The target is a bacterial AMP-activated protein kinase glycogen-binding domain-containing protein, or possibly one domain of it: MWFRMLVVAVVAFFVGKFYGQKEIEEELYEEKSCVPKKSVVFEHQDKNAKKVVLTGDFNNWDINSDQLFDLGDGNWSITMFLEPGRYEYKFVVDDTEWIADPLAKEFVDDGYGGKRSVVVVQ

The starting design is a 90-residue minibinder: SDELEELRKRGVSNPEETAKILERVERVMRRTAEKLKTLSKEEQLKELRKMKRELLGLMDELDEVVEPKDRQSVAQIIFHMMRKVMRAVQ

Predicted structure:
């Protein structure tokens, strides 16, 4: 069942907000070898954008599936659940403009005169 | 509802049936978040187990109505809804 896997992420999010203790996670998951994903928020500020997509290592640079939510007043947001690791990414604005996330703490050159943003998930 | 509008914007098949299930998911998460604010740790664990059971059933219903091409979009809506619920109770 594909959607059943999301229950682990939802339970982990609730536990993280109210506890942070590992022993509760083990009982709720029923398997000790499960690697918990971490909640990571990506935000973008753009009052002129009609569509903002998150693309990067975590979705194999797909440009269709991870669309940010329009929160109003130029605020865009998406929450990803990611395993610990290092991920390069960009935003795609209006299907045409590929930009780095200016809020990222780390950047690398993309080989074409621009930059990719980096997020490190602990 | 906001979920129905988002589902249609993303081109999800069966958006009305999907939205009805998502509204039930939201209610389970909201009820649980509200209860966790005031319960002891032992009681909180029981509520989290209850949420897990209820969500597993609802996820099975989503598997029946959501086509494979739409799974990631629906998952992102669930995560967005989860964050909204948590902000509202914290």

The site has two parts. A hydrophobic target helix, including Trp2, Phe3, Val7, Val10 and Phe14, lies against binder helices 2, 3 and 4. Nearby, target strands bearing Phe69, Thr79 and Phe81, and a loop bearing Asp66 and Gln67, meet binder helices 1 and 4. All structures and effects described here come from computational prediction, not measurement.

For K41N/R71P/F79Y, the model expects binding to rise over the starting design. In helix 4, Tyr79 keeps phenylalanine's contact with target Phe81 but exchanges target Leu6 and Ala9 for Thr79, a polar neighbor that may suit its hydroxyl. Binder Pro71, like arginine, touches target Trp2 and Phe3, while Asn41 largely withdraws from target Tyr19. No substitution can be credited alone, and all three enter the running best.

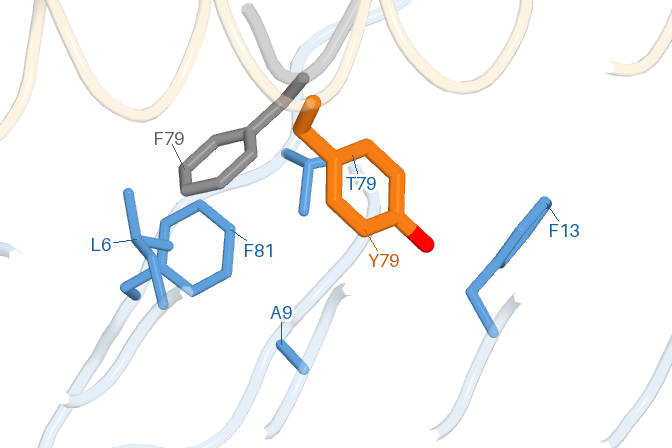
F79Y near target Leu6, Thr79 and Phe81, with the old side chain gray, the new one orange and target residues blue. Here and below, any dashes link polar atoms that lie close in one sampled model; some don't hold up in repeat predictions, and the text doesn't count them.

The K9R/M29E/L62Y mutant is predicted to reduce affinity sharply. The model cannot place it reliably, so its new contacts are unknown. Previously, binder Lys9 made a backbone hydrogen bond to target Gln67, Leu62 touched target Phe3, and Met29 covered target Val10 and Phe14. A charge on that last, oily patch is plausibly costly. Like every losing mutant, this one is discarded.

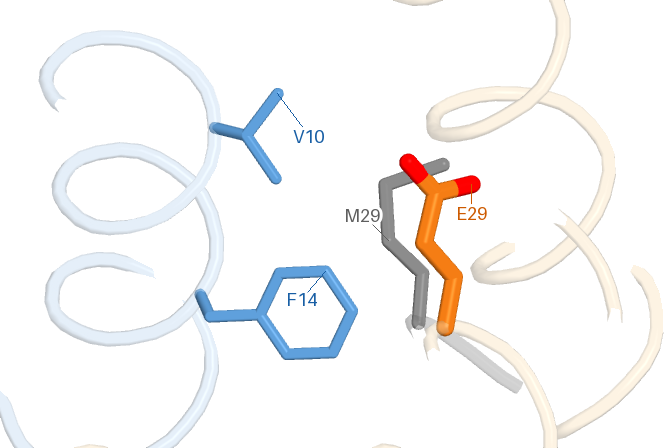
M29E beside target Val10 and Phe14.

After K37R/Q72R/S73F, the binder is expected to bind far more loosely. In the running best, Gln72 rests against target Trp2, Met80 and Phe81 and hydrogen bonds to the Phe81 backbone. Arginine keeps only Trp2, and its new salt bridge to target Asp66 apparently fails to compensate. Binder positions 37 and 73 remain peripheral, while Arg10 loses target Gln67's backbone and Phe69.

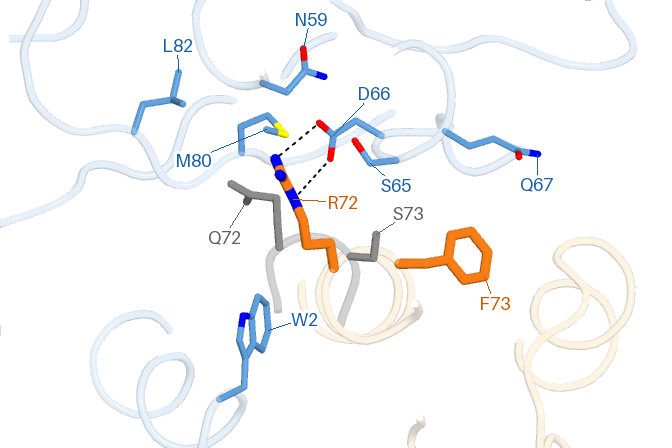
Q72R/S73F with target Trp2, Asp66, Gln67 and Met80.

In the calculation, E6Q/A33V/P71F appears to compromise binding. Binder Gln6 retains target Phe69, Phe71 retains target Trp2 and Phe3, and Val33 adds target Phe18 to Phe14. These contacts do not explain the decline, although binder Thr32 and Leu48 both lose target Phe14, which may contribute.

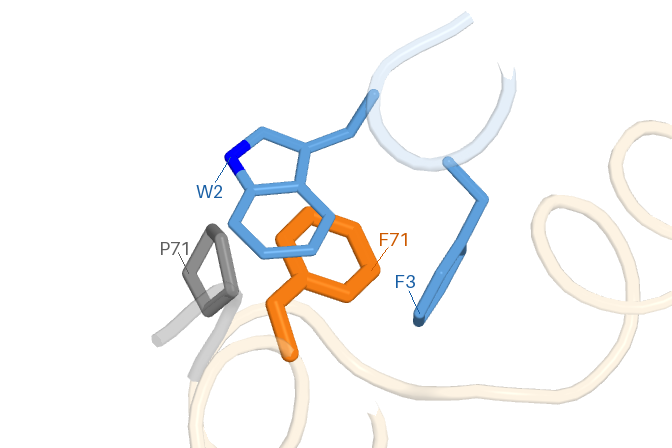
P71F against target Trp2 and Phe3.

The K52I/P71D/Y79L mutant seems, as modelled, to bind much less strongly than the running best. Binder Ile52 keeps lysine's hydrophobic contacts but cannot reproduce its hydrogen bond to the backbone of target Glu27. Binder Asp71 puts a charge beside target Trp2 and Phe3, and Leu79 trades target Phe81 for Leu6. Any of these could be responsible.

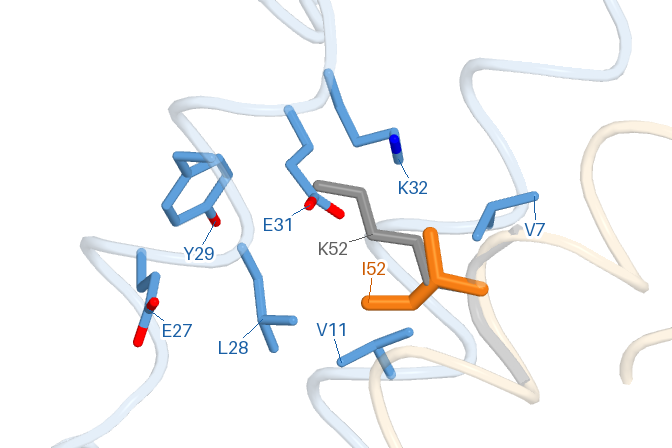
K52I among target Val7, Val11, Glu27 and Leu28.

With L45K/L48I, computed binding rises. In helix 3, the branched Ile48 meets target Val15, whereas leucine met Phe14 and Leu28. Position 45 stays marginal, near target Tyr19. Binder Lys52 gains a salt bridge to target Glu31 as Arg49 loses one to target Glu25, suggesting that the helix settles differently. Both substitutions are carried forward.

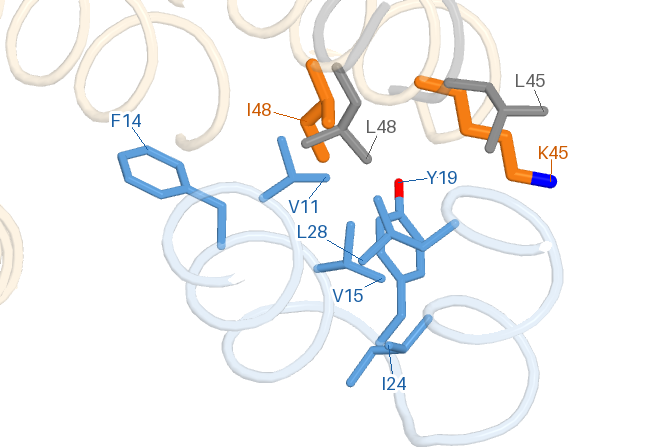
L45K/L48I with target Phe14, Val15, Tyr19 and Leu28.

In the modelled complex, R49Q/K52L/A75G is a strongly affinity-reducing change. Binder positions 49 and 52 give up salt bridges to target Glu27 and Glu31, although Leu52 reaches target Val7, Val11 and Leu28. Binder Gly75 lacks the methyl group that nestled among target Trp2, Leu6 and Phe81, and glycine may also destabilize helix 4.

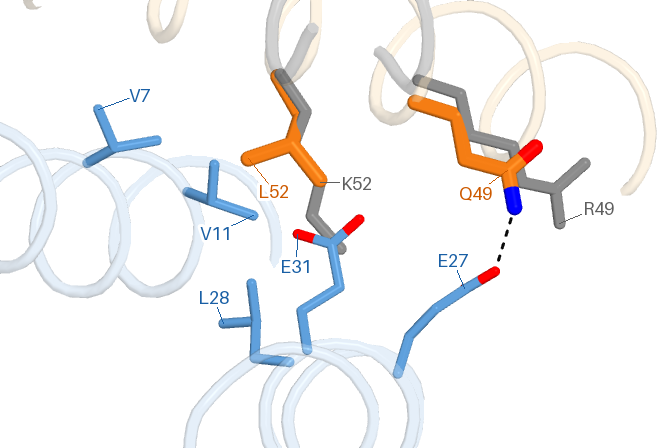
R49Q/K52L near target Val11, Glu27, Leu28 and Glu31.

After E6A/Q76E, predicted binding is far looser, and no dependable complex emerges. Binder Glu6 had leaned on target Phe69, while Gln76 touched target Phe69 and Ile78 and hydrogen bonded to Asp66. Glutamate would replace that hydrogen bond donor with a negative charge, so repulsion is a reasonable inference.

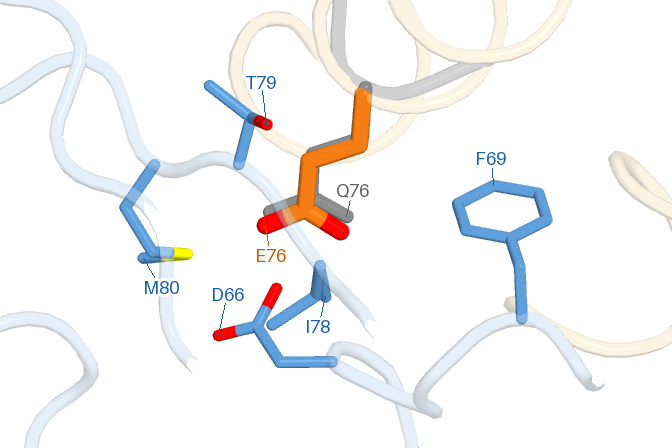
Q76E laid onto the earlier design's pose, near target Asp66, Phe69 and Ile78.

According to the model, R10W/V66I/P71I severely compromises binding and leaves the binder's placement uncertain. Binder Arg10 had touched target Phe69 and hydrogen bonded to the Gln67 backbone, a combination that rigid tryptophan may not manage. The two isoleucines could also disturb the fit around target Phe3, which both original residues contacted.

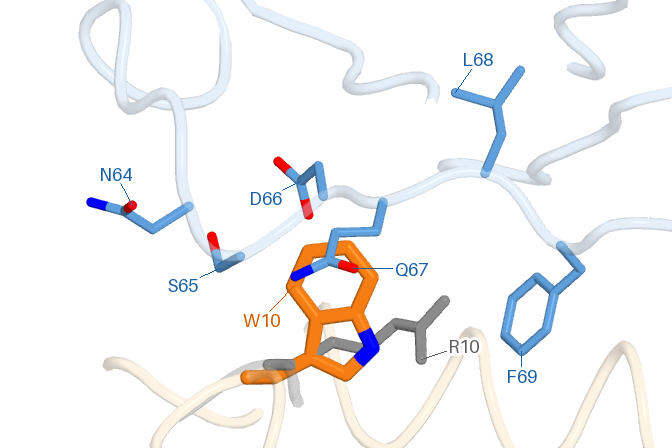
R10W overlaid on the earlier pose, with target Gln67 and Phe69.

It seems from the prediction that D63I/Q72K/A75I binds far less strongly than the running best, with no reliable arrangement. Binder Asp63 had adjoined target Met1 and Phe3, while Gln72 and Ala75 both met target Trp2 and Phe81. Isoleucine may overfill alanine's space. Together with the glycine mutant, this hints at a narrow size preference at position 75.

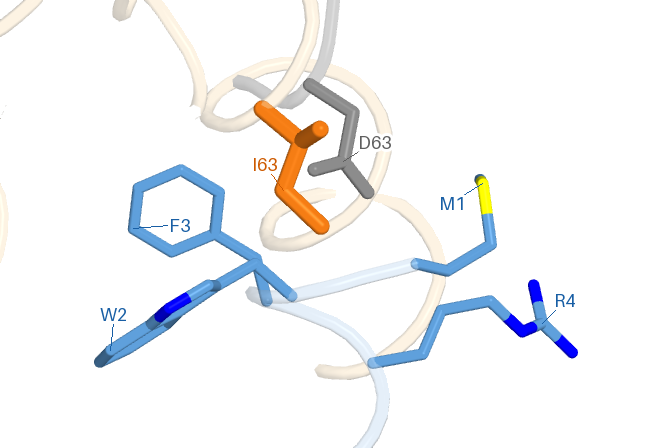
D63I placed on the earlier pose, beside target Met1, Trp2, Phe3 and Arg4.

For L56E/G57D/R83I, binding is expected to rise. Binder Glu56 retains leucine's contact with target Val7 but not Arg4, and position 57 still has no stable partner. Binder Ile83 grazes target Phe13, where arginine grazed Leu71 and Ser77. Added negative charge near target Arg4 might help, but no new salt bridge appears, and the contacts leave the gain unexplained. This mutant becomes the running best.

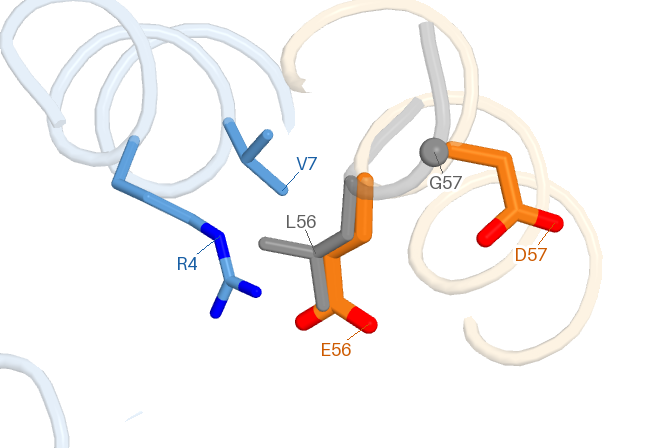
L56E/G57D with target Arg4 and Val7.

The K37I/E56N/V74W mutant is computed to lower affinity greatly, and its docking is unresolved. Binder Lys37 had only brushed target Phe18, and Glu56 had touched target Val7. Binder Val74 sat against target Phe3, where the much larger tryptophan may crowd the interface.

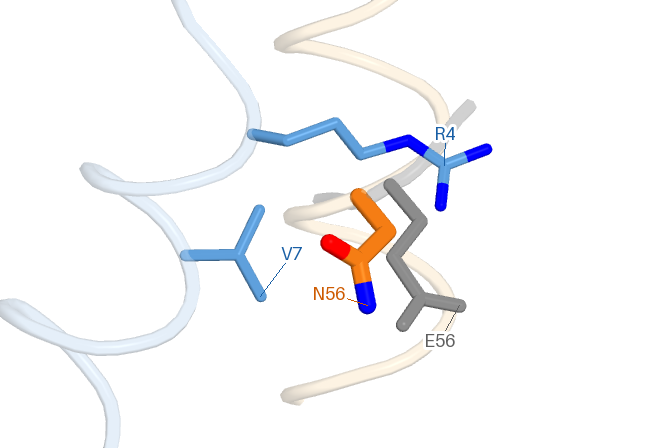
E56N superimposed on the earlier pose, near target Arg4 and Val7.

After E6I/V28L/R49K, the modelled binder likely binds much more loosely. Its Ile6 nearly loses target Phe69, and position 28 remains off the interface. Binder Lys49 preserves arginine's charge but not its salt bridge to target Glu27, suggesting that reach and geometry matter too.

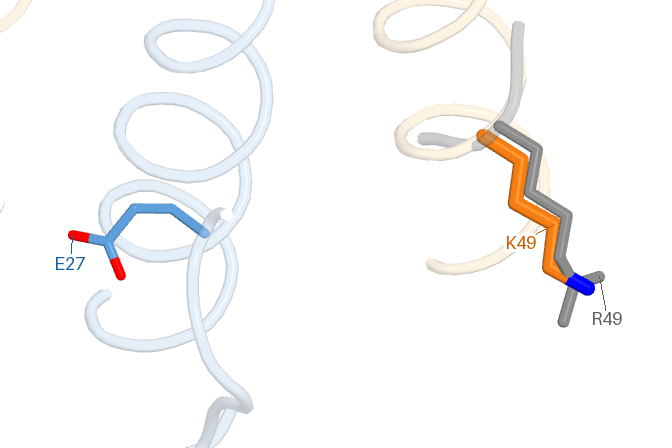
R49K and target Glu27.

By the model's estimate, P71F/Y79Q/I83F greatly impairs binding. Binder Phe71 keeps target Trp2 and Phe3, and Phe83 makes fuller contact with target Phe13. Binder Gln79, however, retains target Thr79 while losing Phe81. Leucine lost the same partner, so an aromatic ring may be needed to reach it.

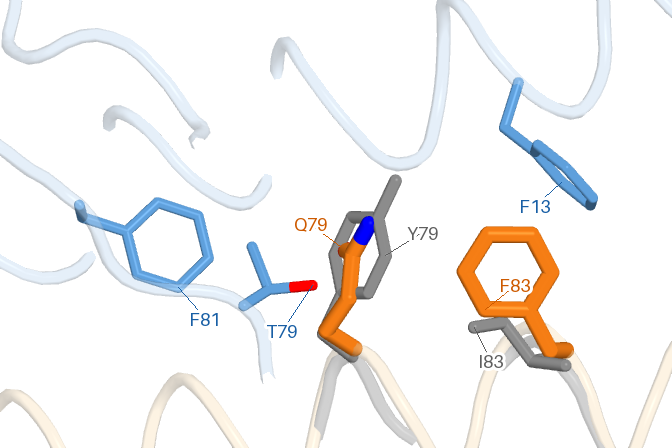
Y79Q/I83F with target Phe13, Thr79 and Phe81.

The Q72S/I83V mutant is predicted to bind much less strongly than the running best. Binder Val83 meets target Thr79 in place of isoleucine's faint contact with Phe13. Binder Ser72 only skims target Trp2 and Ser65, and is probably too short to make glutamine's bond to the target Phe81 backbone.

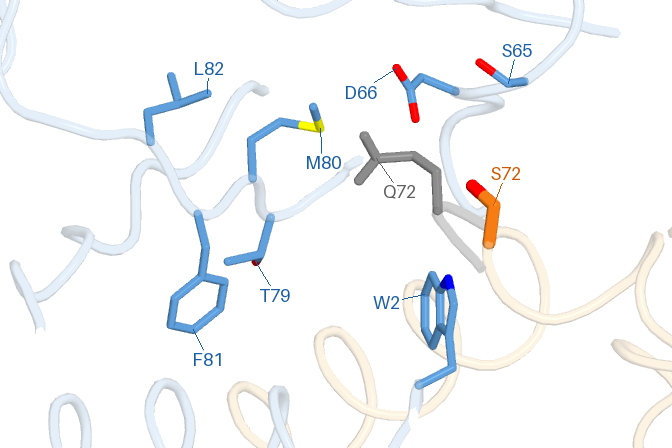
Q72S near target Trp2, Ser65, Met80 and Phe81.

For E56D/M59S/Q72R, the model expects binding to fall. Binder Asp56 forms a salt bridge and Ser59 a hydrogen bond with target Arg4, while Arg72 again pairs with target Asp66. In exchange, these positions surrender target Leu6, Val7, Met80 and Phe81. The new polar links seem not to repay the lost packing and backbone bond.

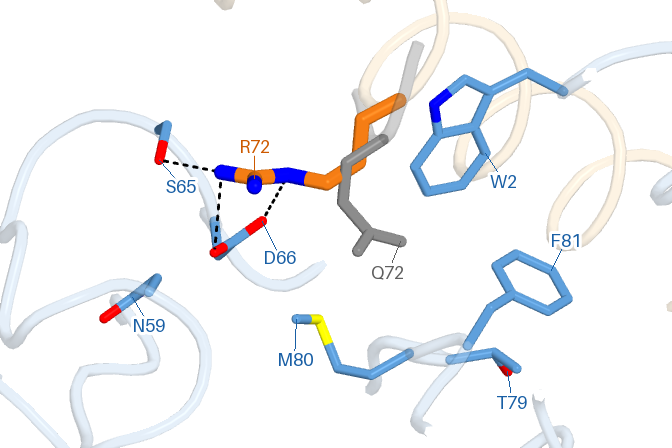
Q72R with target Trp2, Ser65, Asp66 and Phe81.

The R10E/K52Y/L62M mutant brings a large predicted loss of affinity, without a trustworthy structure. It removes binder Arg10, which bonded to the target Gln67 backbone, and Lys52, which paired with target Glu31. Either loss could matter, as could the milder substitution at position 62, against target Phe3.

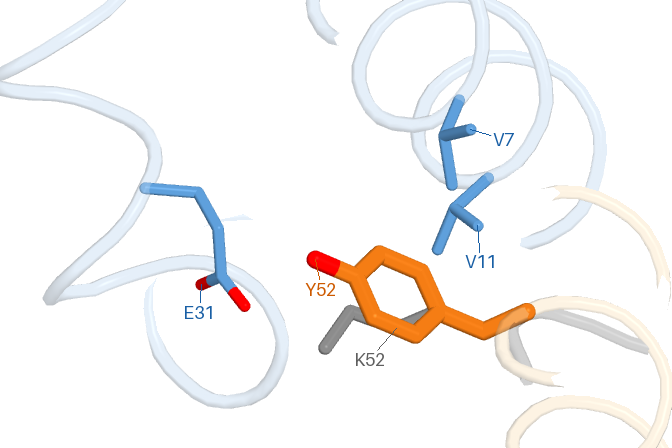
K52Y set onto the earlier pose, with target Val7, Val11 and Glu31.

The best design overall carries K41N/L45K/L48I/L56E/G57D/R71P/F79Y/R83I, has a confidently modelled interface, and is predicted to bind far better than the start: SDELEELRKRGVSNPEETAKILERVERVMRRTAEKLKTLSNEEQKKEIRKMKRELEDLMDELDEVVEPKDPQSVAQIIYHMMIKVMRAVQ

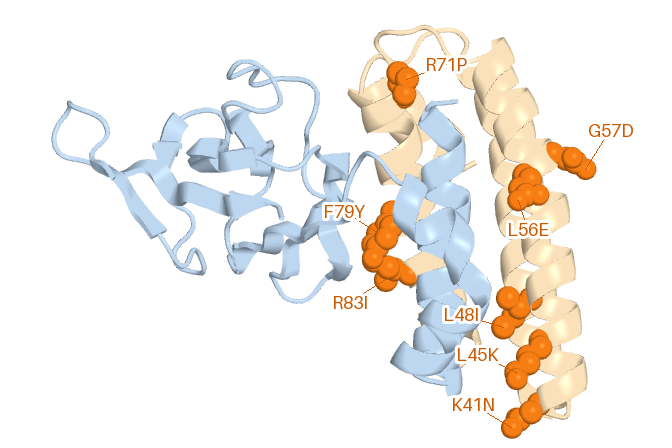
The final complex, with the target pale blue, the binder pale orange and side chains changed from the start as orange spheres.

Because every mutant combines substitutions, preferences at single positions remain inferences. Along the target helix, the predictions favor a closely fitted hydrophobic binder surface: Met59, Leu62, Pro71 and Val74 around target Phe3, a small Ala75 by target Trp2 and Leu6, Ile48 at target Val15, and Met29, Met51, Met82 and Met86 around target Phe14. At the target strands and loop, they favor an aromatic residue at binder position 79 and long hydrogen bond donors: Gln72, Gln76 and Arg10, reaching target Phe81, Asp66 and Gln67 respectively. Binder Arg49, Lys52 and Asp60 complement the charges of target Glu27, Glu31 and Arg4. The predictions disfavor acids at binder positions 29, 71 and 76, extra bulk at 74 and 75, uncharged replacements for Lys52, and new salt bridges gained at the expense of packing and backbone hydrogen bonds.